Q: What surface does this binder cover on its target, L-fucose mutarotase?

The target sequence is: MLLTELLHPGILEALAGSGHGARVLLADGHYPASTATGEWARTVHLNLRPGVLDVTTVLDVLLRAIPVESAQVMVPPEGEPEPPAIAEYRARLAPAPVETLGRFEFYDAARSSDLALAIVTADIRTYANLLLTIGVRAEGTLTPR

The starting minibinder, 63 residues long, is: DLDDENRDKFRSGARRLRRLKDPARKKELRRQFNALVAELDKNRTGEKARELMAALREFMKKM

Predicted starting complex, target first:
């Protein structure tokens, strides 16, 4: 077993071949991953059973392995409360900007040719989808921060 | 009932919204688009669905 937090061989392979500006989708259990992902993306399924391994847990692991320069989240129509998952993401991603997108705008963003990886979870929370853009590694670092 | 034509309009609308440069115009059009999507999710078949699809077509002309 590696001494790193990220161990998944499919995720490691996809991230190792990725670079600045590549995108990573973390999909909740409601997300239509078969039709709303980019043509070039590798899809990894972590959805064994409902509620096991949420998007926030996957995010915590990924942040040990990649620099993130920005993110986008899916939000319900105006007038509905912000989904609780989004506050968790903002706290972890600060100071990286987080843009809010409506459902179909999020699908459009996730269909980009820049999408390198789609990680499908069984997160039961509605509107827990997260799209990450990989940044540039800080110069002079030899280990993840 | 959302068929292939409806799906294409949603995709086109979302792409055009993401490309808008004027923040105030983008915010207002995004609000209207997402409101139409929400109403179609509640009214997926019948006369109301057809009315909402006609409203979506008119909305697309604004962009």
């Amino acid at each position: 077993m590696l001494l790193t937090e990220l161990l998944h061989p499919g995720i490691l392979e996809a991230l190792a071949g990725s670079g600045h500006g590549a995108r990573v989708l973390l999909a909740d259990g409601h997300y239509p991953a078969s039709t709303a992902t980019g043509e070039w993306a590798r899809t990894v399924h972590l959805n064994l059973r409902p509620g096991v391994l949420d998007v926030t847990t996957v995010l915590d692991v990924l942040l040990r392995a990649i620099p993130v320069e920005s993110a986008q989240v899916m939000v319900p129509p105006e007038g509905e409360p912000e989904p609780p998952a989004i506050a968790e993401y903002r706290a972890r991603l600060a100071p990286a900007p987080v843009e809010t997108l409506g459902r179909f705008e999020f699908y459009d963003a996730a269909r980009s040719s820049d999408l390198a990886l789609a990680i499908v979870t069984a997160d039961i929370r509605t509107y827990a989808n997260l799209l990450l853009t990989i940044g540039v590694r800080a110069e002079g670092t030899l280990t993840p921060r | 009932d959302l068929d292939d034509e409806n799906r294409d309009k949603f995709r086109s609308g979302a792409r055009r919204l993401r490309r808008l440069k004027d923040p105030a115009r983008k915010k207002e059009l995004r609000r209207q688009f997402n409101a139409l999507v929400a109403e179609l999710d509640k009214n997926r078949t019948g006369e109301k669905a057809r009315e909402l699809m006609a409203a979506l077509r008119e909305f697309m002309k604004k962009m």

A: It covers a target helix bearing Arg103, Phe104, Glu105, Asp108 and Arg111, along with Glu99 on a strand and Pro77 and Glu78 in a loop. The binder meets this surface with its first two helices. All structures and changes in binding described here are computed, not measured.

Q: What does Asp3→Phe do in the binder's first helix?

A: Asp3 has no lasting contact with the target. The mutant is predicted to bind far more tightly and becomes the running best. Phe3 rests against the target's Phe104, probably burying nonpolar surface that aspartate cannot. Elsewhere, binder Asn34 gains a hydrogen bond to Glu105, and binder Arg7 comes near the similarly charged Arg103.

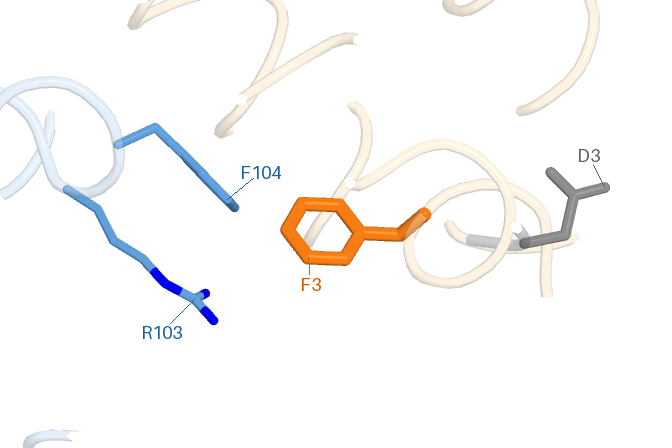
Asp3→Phe near target Arg103 and Phe104, with the old binder laid onto the new pose; the old side chain is gray, the new one orange and target residues blue. Only one of the repeated predictions is pictured each time, with dashes for its possible hydrogen bonds; only those that persist from model to model count as bonds in the text.

Q: With Phe3 in place, how about Arg11→Tyr?

A: Arg11 lies against the target's Arg111, positive beside positive. Predicted binding is about the same, so the mutation is not kept. Tyr11 reaches target Phe104, Tyr107, Asp108 and Arg111, and binder Arg15 gains a salt bridge to Asp108 while binder Arg18 stops packing there. The gains and losses may cancel.

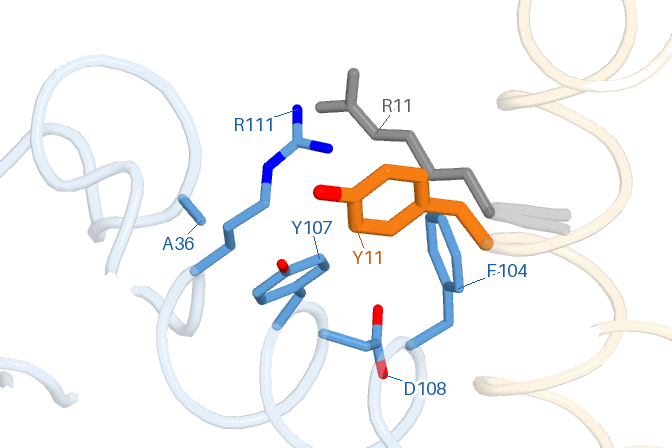
Arg11→Tyr beside target Phe104, Tyr107, Asp108 and Arg111.

Q: And Arg7→Ile together with Arg11→Tyr?

A: These first-helix arginines sit near the target's Arg103 and Arg111, respectively. The design comes out ahead in the prediction, and both mutations are carried forward. Ile7 joins the packing around Phe104, Tyr11 makes the same contacts as before, and the Arg15 bridge appears again. Since Tyr11 alone changes little, Ile7 seems to make the difference, at least in its company, plausibly by trading charge repulsion for hydrophobic contact.

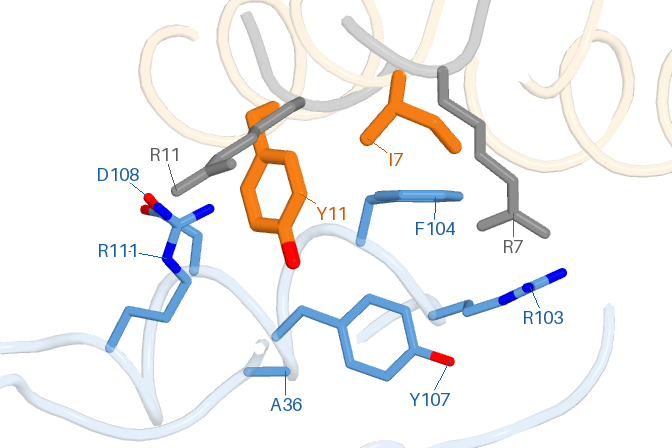
Arg7→Ile and Arg11→Tyr with target Arg103, Phe104, Tyr107, Asp108 and Arg111.

Q: What happens with Arg18→Tyr and Arg30→Phe?

A: Arg18, in the first helix, touches target Glu105 and Ala109 and pairs with Asp108, close to the target's Arg23. Arg30, in the second, forms salt bridges with Glu99 and Glu105. This design underperforms the running best by a wide margin in silico, and no reliable binding arrangement emerges. Aromatic rings may suit this acidic patch poorly, though the two mutations cannot be judged separately.

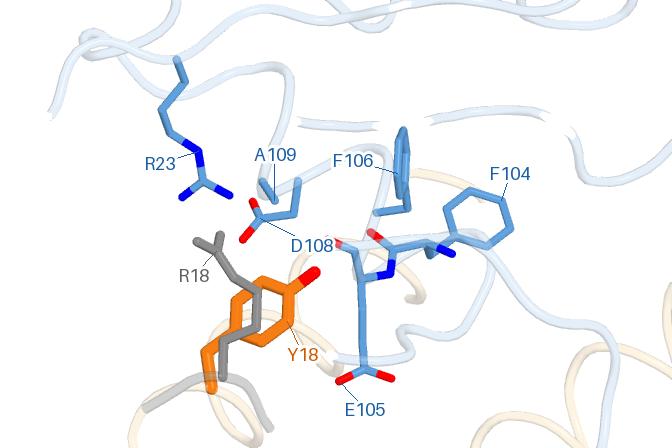
Arg18→Tyr laid onto the earlier design's pose, near target Arg23, Glu105, Asp108 and Ala109.

Q: How does Phe10→Trp fare?

A: Phe10 extends from the first helix to the target's Phe104. With tryptophan, predicted binding is weaker. Trp10 still meets Phe104, so the contacts offer no explanation, but the larger ring may fit the space less well.

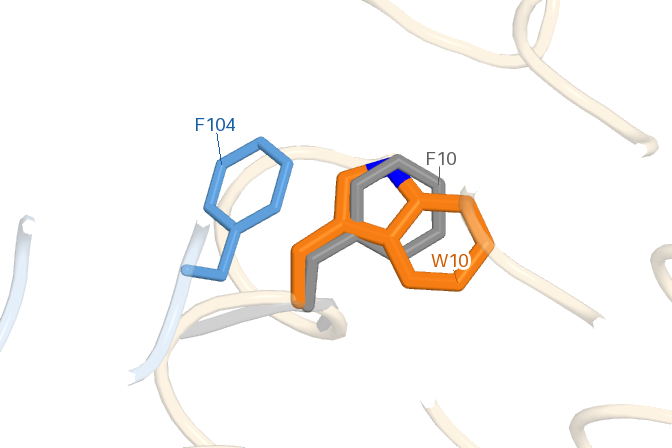
Phe10→Trp against target Phe104.

Q: What about Lys26→Asn and Arg31→Gln, in the second helix?

A: Lys26 only grazes target Glu99, while Arg31 lies against Glu78 in a salt bridge. The pair is inferior by the score. Asn26 has no stable contact, and Gln31 stays on Glu78 with a hydrogen bond. Binder Leu17 leaves Glu105, and binder Arg30 gains a hydrogen bond to the backbone of Thr100. None of these shifts stands out as the cause.

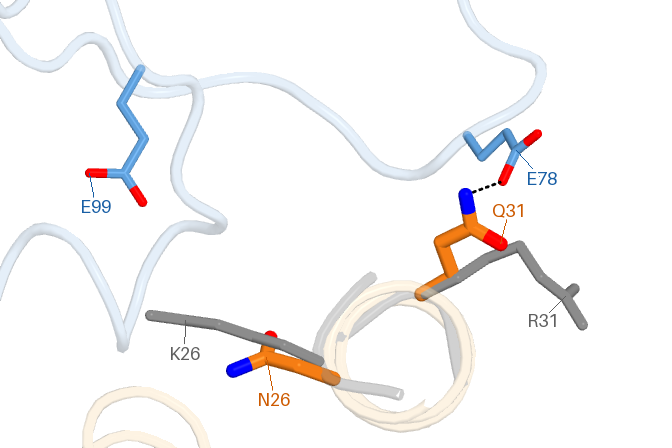
Lys26→Asn and Arg31→Gln with target Glu78 and Glu99.

Q: Suppose the mutations are Phe10→Met and Tyr11→Met?

A: Both rings touch target Phe104, and Tyr11 also covers Tyr107, Asp108 and Arg111. The prediction is essentially level, and the running best stays. The methionines keep those partners, suggesting that flexible nonpolar chains can stand in for the rings. Among other shifts, binder Arg15 loses its bridge to Asp108 and binder Leu17 its contact with Glu105, with no evident net cost.

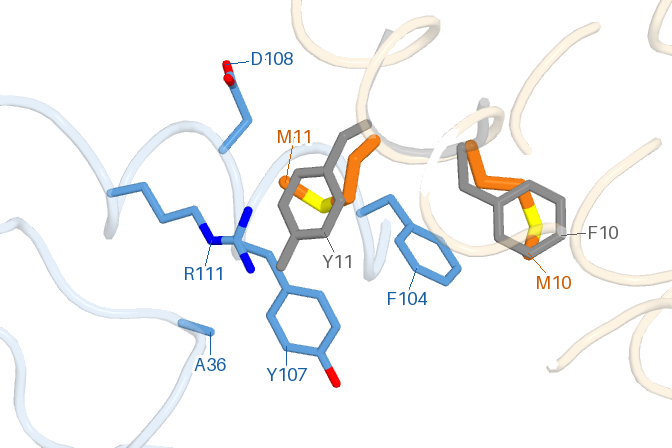
Phe10→Met and Tyr11→Met beside target Phe104, Tyr107, Asp108 and Arg111.

Q: And Phe10→Ile with Val37→Ile?

A: Phe10 and Val37 meet the target's Phe104 from the first and second helices. This design is predicted to bind more weakly. Both isoleucines still touch Phe104, so any explanation goes beyond the contacts. Branching near the backbone at position 10, or added bulk at 37, might spoil the fit.

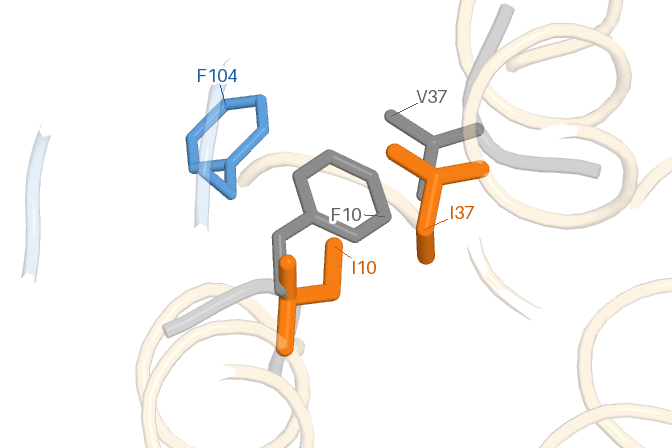
Phe10→Ile and Val37→Ile around target Phe104.

Q: What comes of Ala14→Trp and Arg18→Asn?

A: Ala14, in the first helix, sits against target Phe104 and Glu105, and Arg18 spans Glu105, Asp108 and Ala109. The design comes out far behind in the prediction. Both new residues hydrogen-bond to Asp108 and Trp14 keeps alanine's partners, but the binder shifts, taking Phe3 off Phe104 and breaking the Arg15 bridge. Tryptophan may need more room than this position offers, although its effect is not isolated.

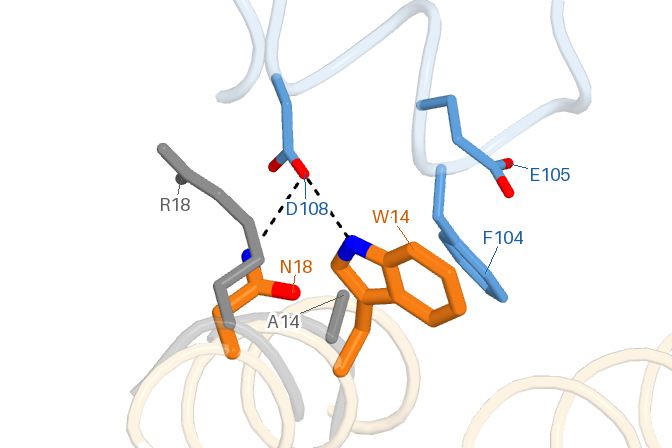
Ala14→Trp and Arg18→Asn near target Phe104, Glu105 and Asp108, with the old binder laid onto the new pose.

Q: How about Phe10→Tyr plus Ala14→Gln?

A: Both original residues contact target Phe104, with Ala14 also on Glu105. Predicted binding is much weaker, and the binder cannot be placed with confidence. Polar groups may be costly to bury beside Phe104, or glutamine may simply be too large.

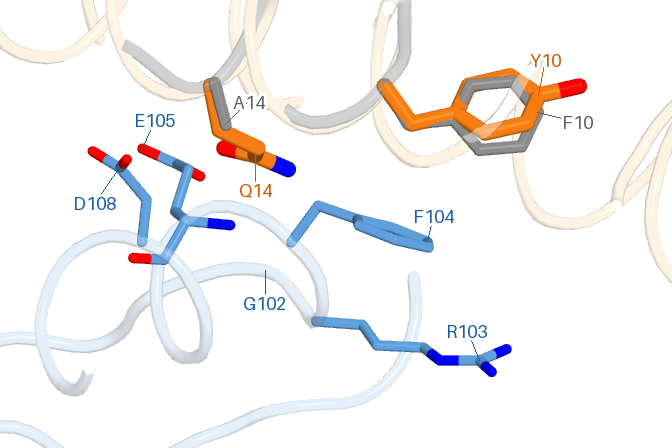
Phe10→Tyr and Ala14→Gln laid onto the earlier design's pose, near target Arg103, Phe104, Glu105 and Asp108.

Q: What do Tyr11→Pro and Thr45→Lys do?

A: Tyr11 lies along the target helix from Phe104 to Arg111, whereas Thr45, in a binder loop, has no regular partner on the target. The design is far inferior by the score, with no dependable pose. Proline is the likelier cause, since it lacks the backbone hydrogen that a helix uses for bonding, but Lys45 is not tested alone.

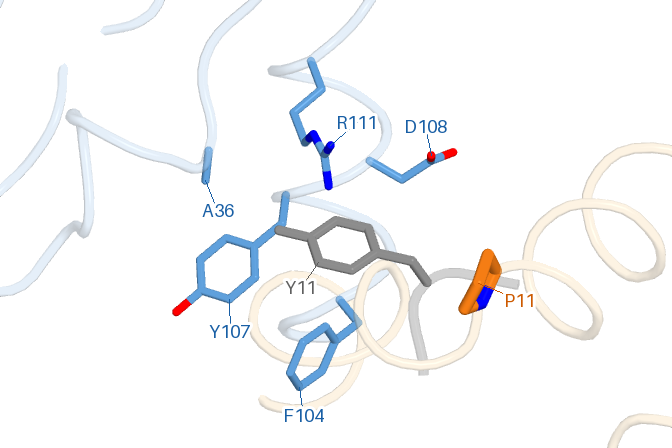
Tyr11→Pro laid onto the earlier design's pose, beside target Phe104, Tyr107, Asp108 and Arg111.

Q: And Arg31→Leu by itself?

A: Arg31 both packs and pairs its charge with target Glu78. Predicted binding hardly moves, so the running best keeps arginine. Leu31 retains the packing without the salt bridge, which suggests that this bridge adds little and that its loss does not by itself explain the earlier Gln31 design.

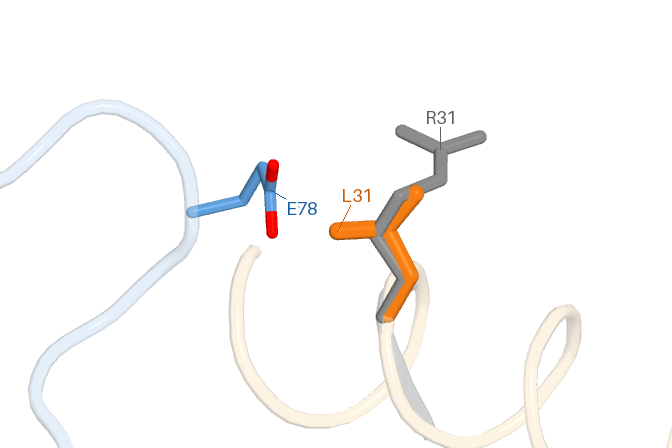
Arg31→Leu next to target Glu78.

Q: What about Arg15→Tyr, in the first helix?

A: Arg15 rests on target Asp108 and forms a salt bridge with it. The mutant underperforms heavily in silico. Tyr15 only brushes Asp108, so a long positive side chain appears to suit this spot better. The lost bridge is probably not the whole story, because the double methionine design loses it too and holds level.

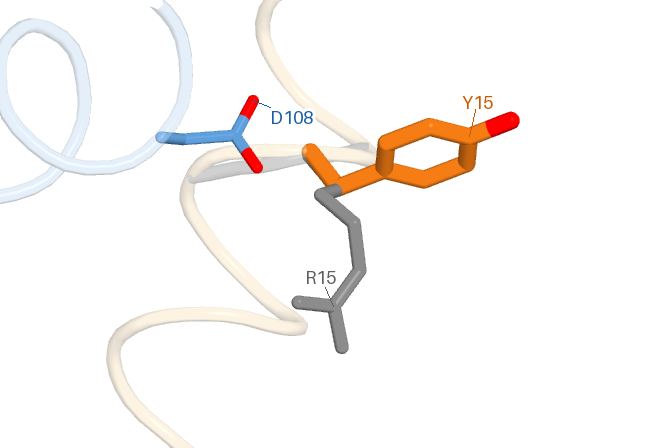
Arg15→Tyr next to target Asp108.

Q: How do Leu17→Tyr and Arg18→Asn fare together?

A: These first-helix neighbors both touch target Glu105, and Arg18 also reaches Asp108 and Ala109. The design is predicted to bind far more weakly, and its placement is too uncertain to read contacts from. Tyrosine might crowd the interface, but Asn18 also appears in the Trp14 design and could contribute to both results.

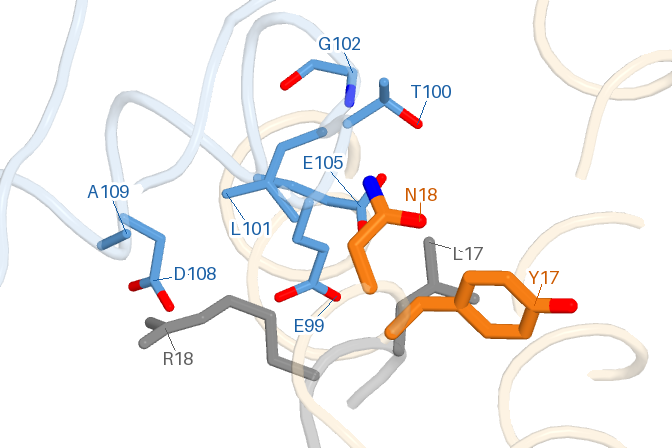
Leu17→Tyr and Arg18→Asn laid onto the earlier design's pose, near target Glu99, Glu105, Asp108 and Ala109.

Q: What is the effect of Tyr11→Ile with Leu17→Ile?

A: Tyr11 covers target Phe104, Tyr107, Asp108 and Arg111, and Leu17 leans on Glu105. This design falls far behind in the prediction. Ile11 no longer reaches Arg111, and Ile17 loses steady contact. The salt bridges rearrange too: binder Arg18 moves from Asp108 to Glu99, binder Arg30 lets go of Glu99, and binder Asp8 pairs with Arg111. Isoleucine's branched shape may fit poorly at either position.

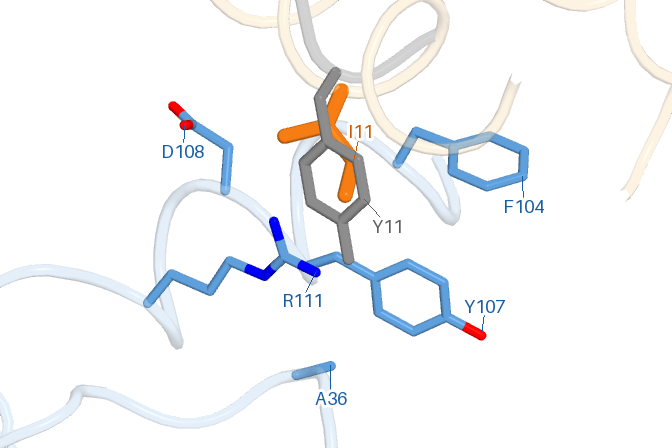
Tyr11→Ile beside target Phe104, Tyr107, Asp108 and Arg111.

Q: And Arg18→Lys with Phe59→Val?

A: Arg18 touches target Glu105 and Ala109 and bridges to Asp108, but sits near the target's positive Arg23. Phe59, in the third helix, makes no sustained target contact. The design outperforms the running best in silico and takes its place, with both mutations kept. Neither new residue holds a steady contact, so the interface does not readily explain the gain. Relief of repulsion from Arg23 is possible, as is an indirect effect of Val59 on the binder's fold.

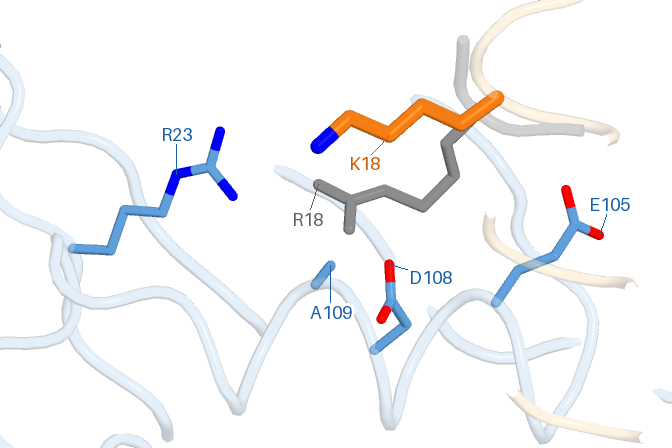
Arg18→Lys near target Arg23, Glu105, Asp108 and Ala109.

Q: From there, what do Phe3→Ile and Arg15→Met do?

A: Phe3 lies against target Phe104, and Arg15 pairs with Asp108. Predicted binding is far weaker. Ile3 loses touch with Phe104 and Met15 scarcely meets Asp108, which now pairs with binder Lys18. Binder Arg31 also loses its bridge to Glu78. Either mutation could be responsible, as one removes a ring contact and the other a complementary charge.

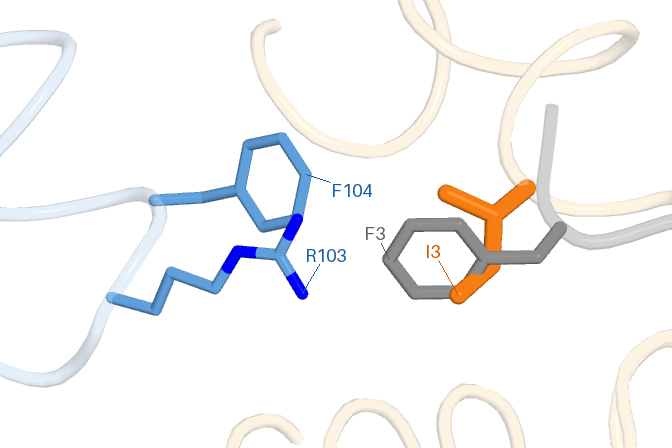
Phe3→Ile near target Arg103 and Phe104.

Q: What about Phe3→Arg alone?

A: This replaces the same ring on target Phe104 while leaving binder Arg15 in place. The design is greatly inferior by the score. Arg3 gives up the packing and sits near the target's Arg103, and a new bridge from binder Lys18 to Asp108 does not compensate. Lost hydrophobic contact and added repulsion are the likely reasons.

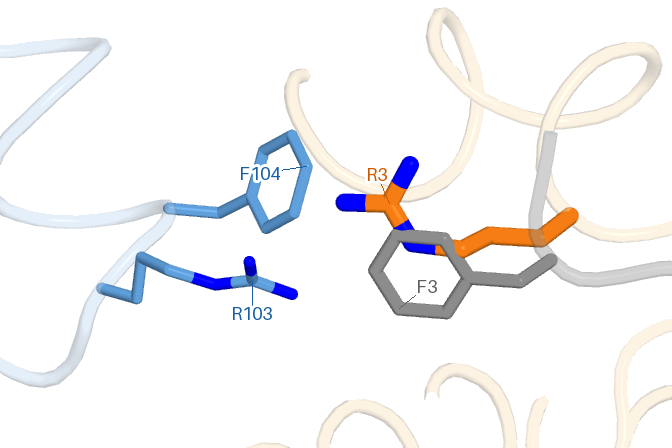
Phe3→Arg near target Arg103 and Phe104.

Q: Which design is best overall?

A: It is the one carrying Asp3→Phe, Arg7→Ile, Arg11→Tyr, Arg18→Lys and Phe59→Val. It is predicted to bind far more tightly than the start, and its interface is modelled with confidence.

Its sequence is: DLFDENIDKFYSGARRLKRLKDPARKKELRRQFNALVAELDKNRTGEKARELMAALREVMKKM

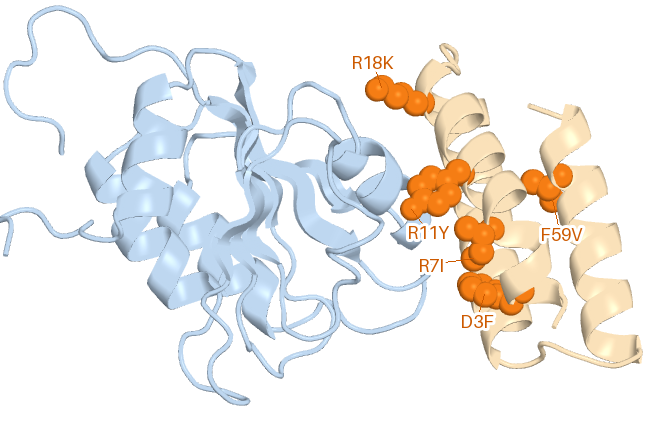
The whole final complex, with the target pale blue, the binder pale orange and side chains that differ from the start as orange spheres.

Q: So what does this target want from a binder?

A: The predictions favor a nonpolar cluster around the target's Phe104, built from binder Phe3, Ile7, Phe10, Tyr11, Ala14 and Val37. Position 3 does best with phenylalanine, and position 7 prefers isoleucine to arginine. Positions 10 and 11 accept phenylalanine and tyrosine or a pair of methionines, and position 14 probably needs to stay small.

Around that cluster, they favor partners for the target's charges, most clearly binder Arg15 at Asp108. The best design also sets Arg30 against Glu99 and Glu105, Leu17 and Asn34 against Glu105, and Asp41 against Arg103, though none of these is varied alone. Binder position 31 tolerates leucine, and position 18 needs no steady contact.

The predictions argue against positive charges near the target's Arg103, tryptophan at binder position 10 and tyrosine at 15. Less certainly, since the evidence comes from paired mutations, they also discourage bulk at 14, replacing Leu17 and putting proline within the first helix.